Student: The target is an isochorismatase from Streptomyces, with this sequence: MALTRRLIREDVARALGEDPDEPGDAWEFGDEENLLDLGLDSVRLMSLIARWRREHDVEVSFADLAERPSVAAWAALLVEAPS

The starting design is a 94-residue minibinder: SEEEEEEEEEEEELEEVYEVLKKFIPKLEKFKTKEEIKKALERIRKNKELSSLVRKYLKQMIEAIDDFSLEEIKVALIESVPLEYKIILRRRKR

Computed backbone of the complex, before any changes:
Amino acid sequence: MALTRRLIREDVARALGEDPDEPGDAWEFGDEENLLDLGLDSVRLMSLIARWRREHDVEVSFADLAERPSVAAWAALLVEAPS
Amino acid sequence: SEEEEEEEEEEEELEEVYEVLKKFIPKLEKFKTKEEIKKALERIRKNKELSSLVRKYLKQMIEAIDDFSLEEIKVALIESVPLEYKIILRRRKR
């Protein structure tokens, strides 16, 4: 299954300890928000890299994600075309 | 205030993560297998003088090792140092 901005947002929410399956938007955060401010750290970043490699065949480096840690920046980097 | 004390303790714990990682980096060149890295991190994690945040961080790092190659783990540990420092700097600006 192809990686999408929505899937990135959901995976990030789970990494931060939220439940994206919960109805409503209580778990949501802004796509431009710096994820380090929301609790992302280096081990959570490693977990996301491993997950996206395994589940979507997406290859991305730690440094590339760490440079601009936001859902919007990651979607721009990892999602090739509008879907 | 209680809020100020809590923030100072959190900052100290984040600094502890950073310092533990920074001290670990010079050891990486000597490790020939992922199991050697896991054992070295586990030995550090068993030090009960470390905060619970640092010990939890190390547990999560040990668990992540199986998903990466030896080279990838070494690179990730090295690159984790500047990321954890950035987290500290952002916390201080709040």

Where do they meet?

Tutor: The target offers a mostly helical site, with hydrophobic Leu36, Val43, Met46, Ile49, Ala50 and Phe62 alongside polar Asp37, Asp41, Ser42, Arg44 and Arg53. The binder covers it with helices 3 and 4 and the loop between them. Every structure and every change in binding here comes from computation, not measurement.

Student: What happens with M61I and F68E? The binder's Met61, in helix 3, rests on the target's Val43 and Met46, and its loop residue Phe68 on Met46, Ile49 and Ala50.

Tutor: Predicted affinity decreases sharply, and no reliable binding arrangement emerges. A charge against that hydrophobic patch is probably costly, though the branched isoleucine may contribute.

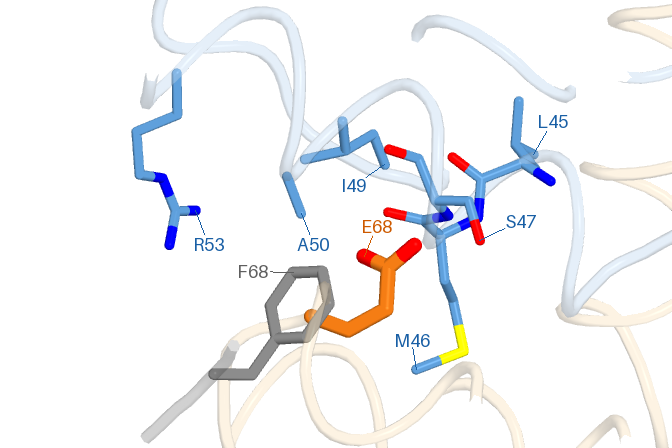
F68E overlaid on the earlier pose near target Met46, Ile49 and Ala50, with the old side chain gray, the new one orange and target residues blue. Each close-up shows one of several predicted models, with close polar atoms joined by dashes; the text counts only contacts that most of the models share.

Student: And K46A, F68Y and E79L? Besides Phe68, these replace the binder's Lys46, in helix 2 with no lasting target contact, and Glu79, in helix 4 against the target's Phe62.

Tutor: The calculation strongly disfavors this candidate and cannot place it with confidence. Tyrosine's hydroxyl may suit the nonpolar patch poorly, but the mutations cannot be separated here.

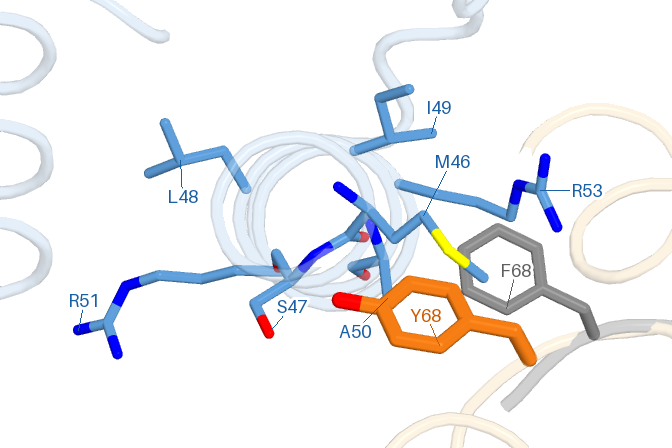
F68Y overlaid on the earlier pose, beside target Met46, Ile49 and Ala50.

Student: What about M61W, I87V and R90Q? In binder helix 4, Ile87 touches the target's Leu36 and Asp41, while Arg90 lies against Asn34 and Leu36 and forms a salt bridge with Asp37.

Tutor: This is a much poorer predicted binder. Trp61 keeps methionine's partners, but Val87 no longer reaches Asp41, and Gln90 merely touches Asp37. The binder's Ser80 also loses its hydrogen bond to target Ser42. Shorter side chains and fewer polar links probably loosen helix 4.

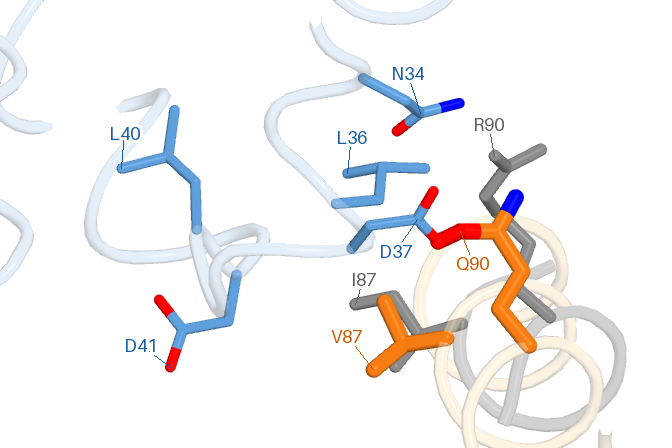
R90Q and I87V near target Asn34, Leu36, Asp37 and Asp41.

Student: Suppose R90S is paired with K86E, replacing a helix 4 lysine that leans on the target's Leu36.

Tutor: Predicted affinity decreases. Glu86 only grazes Leu36, and Ser90 has a hydrogen bond to Asp37 in place of the salt bridge. Removing positive charge near an acidic residue and uncovering Leu36 could both hurt.

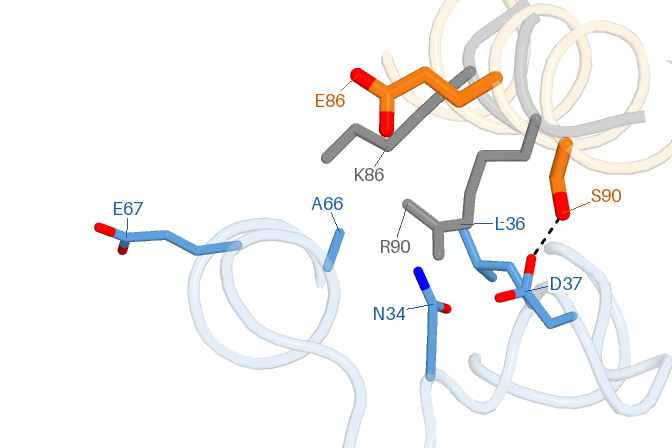
R90S and K86E near target Leu36 and Asp37.

Student: How do A64E, D67M and R90Q fare? In binder helix 3, Ala64 just brushes the target's Met46, and Asp67 sits against Ala50.

Tutor: They are predicted to be very damaging, leaving no trustworthy pose. Glu64 would bring charge beside hydrophobic Met46, and Gln90 cannot form the Asp37 salt bridge, but either explanation is an inference.

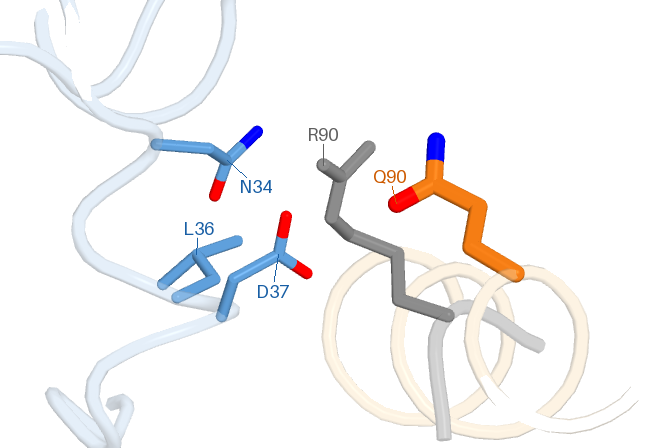
R90Q beside target Asn34, Leu36 and Asp37.

Student: What of Q60L with M61L? The binder's Gln60, like neighboring Met61, touches the target's Val43.

Tutor: The pair is predicted to be tolerated, without a gain, so the starting design stays. Leu60 contacts Val43, while Leu61 keeps only Met46. The binder's Tyr57 adds packing on Asp41, and its Glu84 on Ser42. Leucine seems a reasonable substitute for methionine's nonpolar bulk.

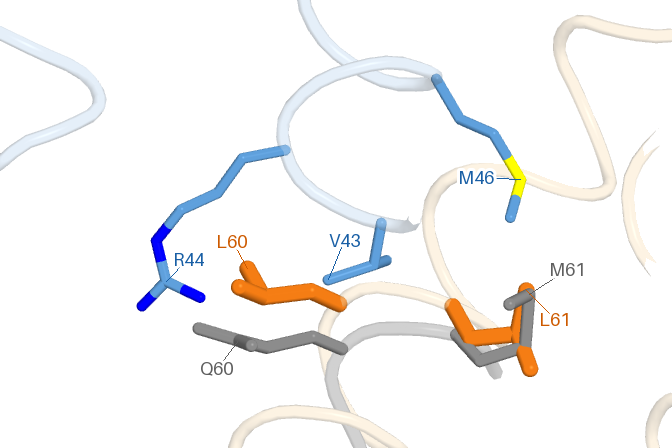
M61L and Q60L beside target Val43, Arg44 and Met46.

Student: What if F68Y and E79L, at the target's Met46 patch and Phe62, come without K46A?

Tutor: The calculation again strongly disfavors them and finds no dependable pose. The earlier loss therefore did not require K46A, though the remaining mutations are still entangled.

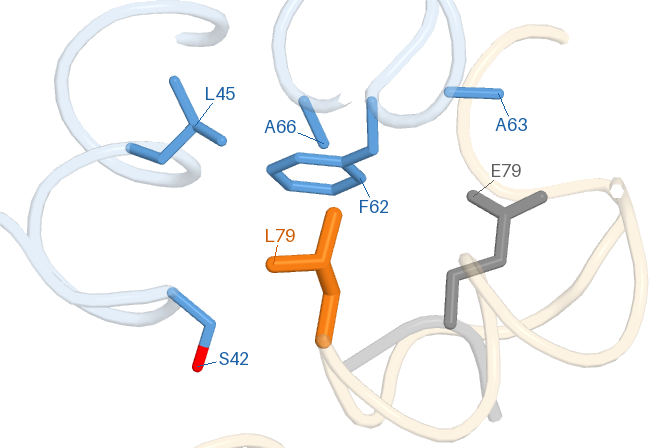
E79L near target Leu45, Phe62 and Ala63.

Student: How about K56R and Q60E in helix 3? The binder's Lys56 has no persistent target contact, and Gln60 has only Val43.

Tutor: Predicted affinity increases, making this the best design so far, and both mutations carry forward. Glu60 keeps Val43 and adds a salt bridge to the target's Arg44. That pairing is the likely benefit, since Arg56 merely sits near the like-charged Arg44, but neither mutation appears alone.

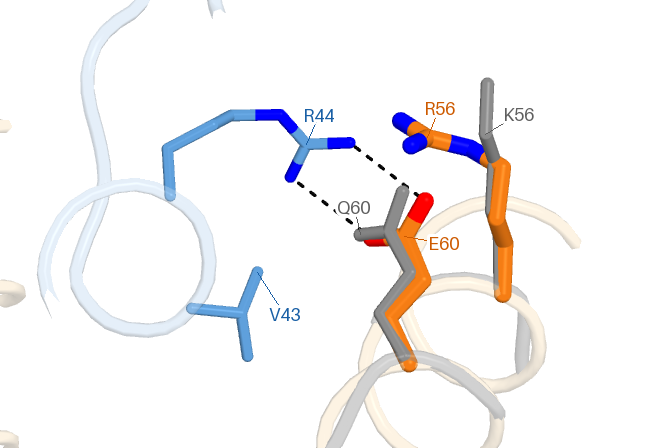
Q60E and K56R beside target Val43 and Arg44.

Student: On that design, what do V17I and K86R do? Binder Val17, in helix 1, makes no regular target contact. Lys86 touches Leu36 and now hydrogen-bonds to the backbone of target Ala66.

Tutor: Predicted affinity is essentially unchanged, and neither is kept. Ile17 still has no steady partner, and Arg86 reproduces lysine's contacts, as might be expected of another long, positive side chain.

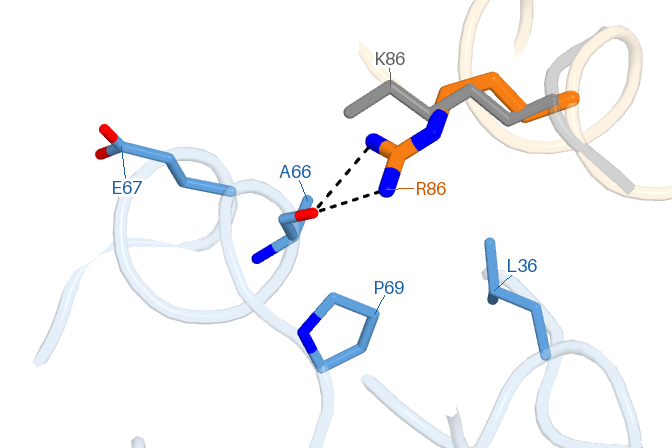
K86R near target Leu36 and Ala66.

Student: And F68Y, on the target's Met46 patch, with S80A, replacing the helix 4 serine that hydrogen-bonds to target Ser42?

Tutor: The result is a far poorer predicted binder with no convincing placement. Alanine cannot make that bond, and Tyr68 again accompanies a large loss, so either could be responsible.

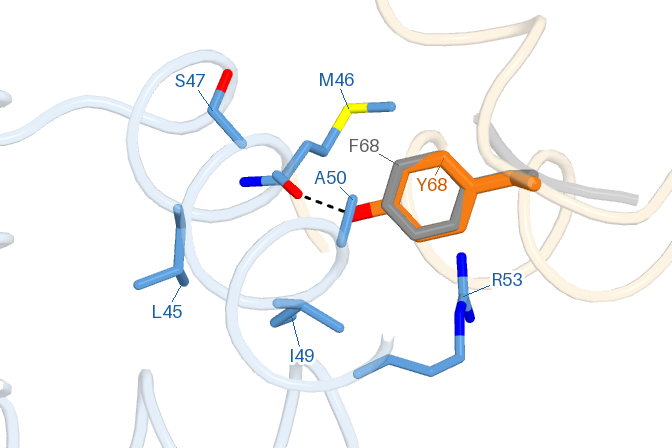
F68Y beside target Met46, Ile49 and Ala50.

Student: What follows from S80T, L83M and I87E, all in helix 4? Binder Ser80 bonds to the target's Ser42, Leu83 contacts Leu36, Ser42 and Phe62, and Ile87 covers Leu36 and Asp41.

Tutor: Predicted affinity decreases steeply, and the pose becomes uncertain. Glu87 would put a negative charge next to Asp41 and hydrophobic Leu36, a plausible cause, although the other mutations may matter.

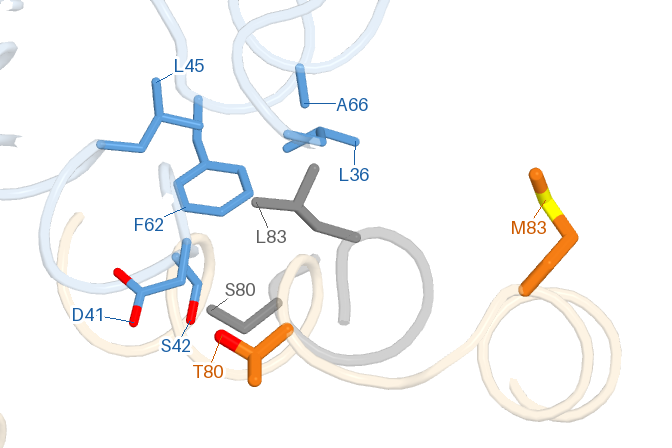
L83M and S80T overlaid on the earlier pose, near target Leu36, Ser42 and Phe62.

Student: What if F68Y and E79L, facing the target's Met46 patch and Phe62, are joined by K86R, facing Leu36 and Ala66?

Tutor: The combination is predicted to be severely damaging. Tyr68 retains Met46 but loses Ile49 and Ala50. Leu79 touches Leu36 as well as Phe62, while Arg86 scarcely reaches Leu36 and loses the Ala66 bond. Since K86R was tolerated earlier, suspicion falls on the other mutations, particularly tyrosine's reduced packing.

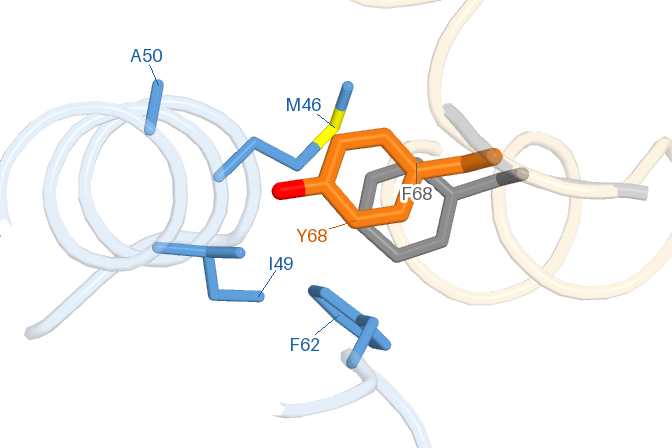
F68Y with the old binder overlaid on the new pose, near target Met46, Ile49 and Ala50.

Student: How does M61Y, over the target's Val43 and Met46, fare with E84K? Binder Glu84, in helix 4, lies near the like-charged Asp41 and hydrogen-bonds to Ser42's side chain and backbone.

Tutor: The calculation disfavors this heavily and settles on no reliable pose. Lysine might complement Asp41, but it cannot accept the hydrogen bonds from Ser42. Tyrosine may also be too bulky at position 61.

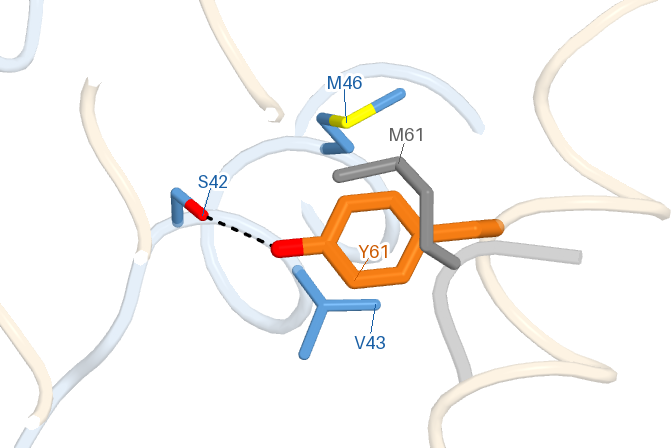
M61Y beside target Ser42, Val43 and Met46.

Student: What about A64V, L83F and R91L? Binder Ala64 hardly reaches the target's Met46, Leu83 meets Leu36, Ser42 and Phe62, and Arg91, in helix 4, has no stable target contact.

Tutor: This candidate is predicted to be advantageous and becomes the best design so far, with all its mutations retained. Val64 packs against Met46 and Ser47. Phe83 keeps leucine's partners and adds Asp41, Leu45 and Ala66, while Leu91 makes no lasting contact.

Elsewhere, binder Arg56 gains a salt bridge to Asp41, Tyr57 touches Asp41, and Phe68 reaches Arg53, though Lys86 leaves Leu36. Larger hydrophobic side chains probably fill spare room, but no single mutation can take the credit.

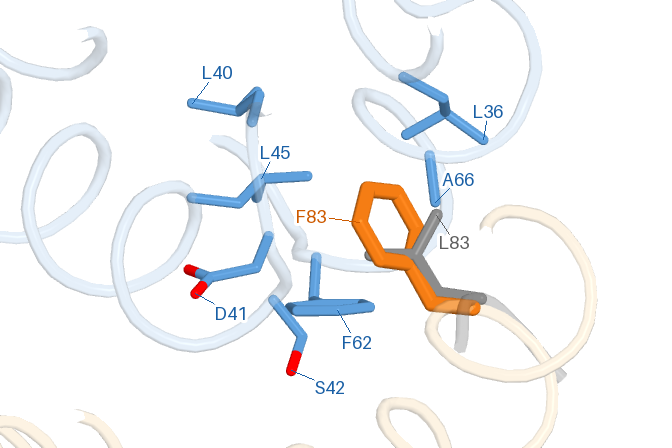
L83F among target Leu36, Asp41, Ser42, Leu45, Phe62 and Ala66.

Student: From there, what do F83Q and E84M do? They replace that newly packed ring and the binder glutamate bonded to the target's Ser42.

Tutor: Predicted affinity decreases greatly, and the binder shifts. Gln83 hydrogen-bonds to Ser42 but loses Leu45, Phe62 and Ala66, and Met84 touches only Asp41. Binder Glu79 also bonds to Ser42, while Tyr57 switches its bond from Ser42 to Asp41 and Arg56 loses its salt bridge. The new polar contacts apparently cannot make up for the lost packing and original bonds.

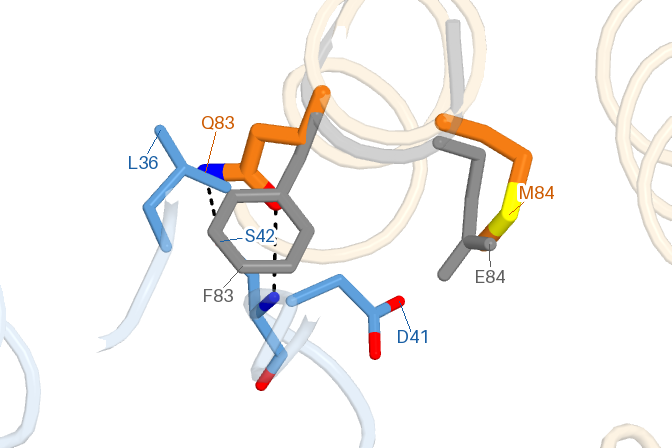
F83Q and E84M with the old binder overlaid on the new pose, near target Leu36, Asp41 and Ser42.

Student: And R56D, E60Q and R90K? Binder Arg56 pairs with the target's Asp41, Glu60 with Arg44 while touching Val43, and Arg90 with Asp37 while touching Asn34 and Leu36.

Tutor: Together they give a much poorer predicted binder. Asp56 takes over the Arg44 salt bridge, but the one to Asp41 is gone, and Gln60 only touches Val43. Lys90 keeps Leu36 and the Asp37 salt bridge but loses Asn34. Weaker charge pairing and thinner packing may both contribute.

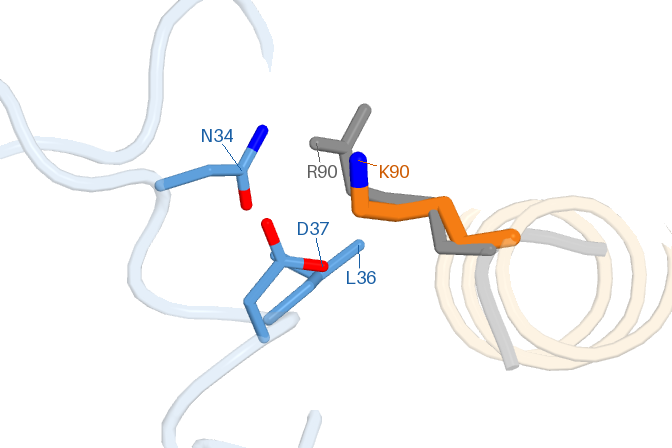
R90K beside target Asn34, Leu36 and Asp37.

Student: Which design is best overall?

Tutor: The one carrying K56R, Q60E, A64V, L83F and R91L. It is a far better predicted binder than the start, with a confidently modelled interface: SEEEEEEEEEEEELEEVYEVLKKFIPKLEKFKTKEEIKKALERIRKNKELSSLVRRYLKEMIEVIDDFSLEEIKVALIESVPFEYKIILRLRKR

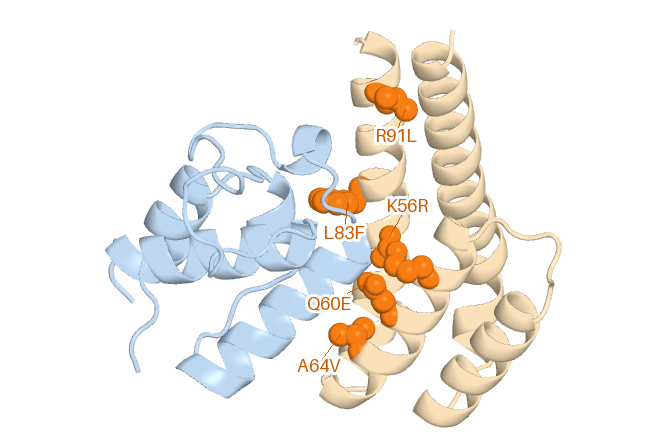
The final complex, with the target pale blue, the binder pale orange and side chains that differ from the start as orange spheres.

Student: So what does this target want from a binder?

Tutor: The predictions favor well-fitted hydrophobic side chains: binder Phe83 between the target's Leu36, Leu45 and Phe62, Ile87 on Leu36, and Met61, Val64 and Phe68 around Met46. Leucine appears acceptable at 61. Target Ser42 is best served by hydrogen bonds from binder Tyr57, Ser80 and Glu84.

Around these, the favored design matches charges: binder Arg56 with target Asp41, Glu60 with Arg44, Glu72 with Arg53, and Arg90 with Asp37. A long, positive side chain suits binder position 86, by the Ala66 backbone.

Because the mutations come in groups, the cautions are inferences. The predictions favor avoiding acidic residues at binder positions 64, 68 and 87, large aromatics at 61, tyrosine at 68 and glutamine at 83, and they favor leaving the Ser42 hydrogen bonds and Arg90 intact.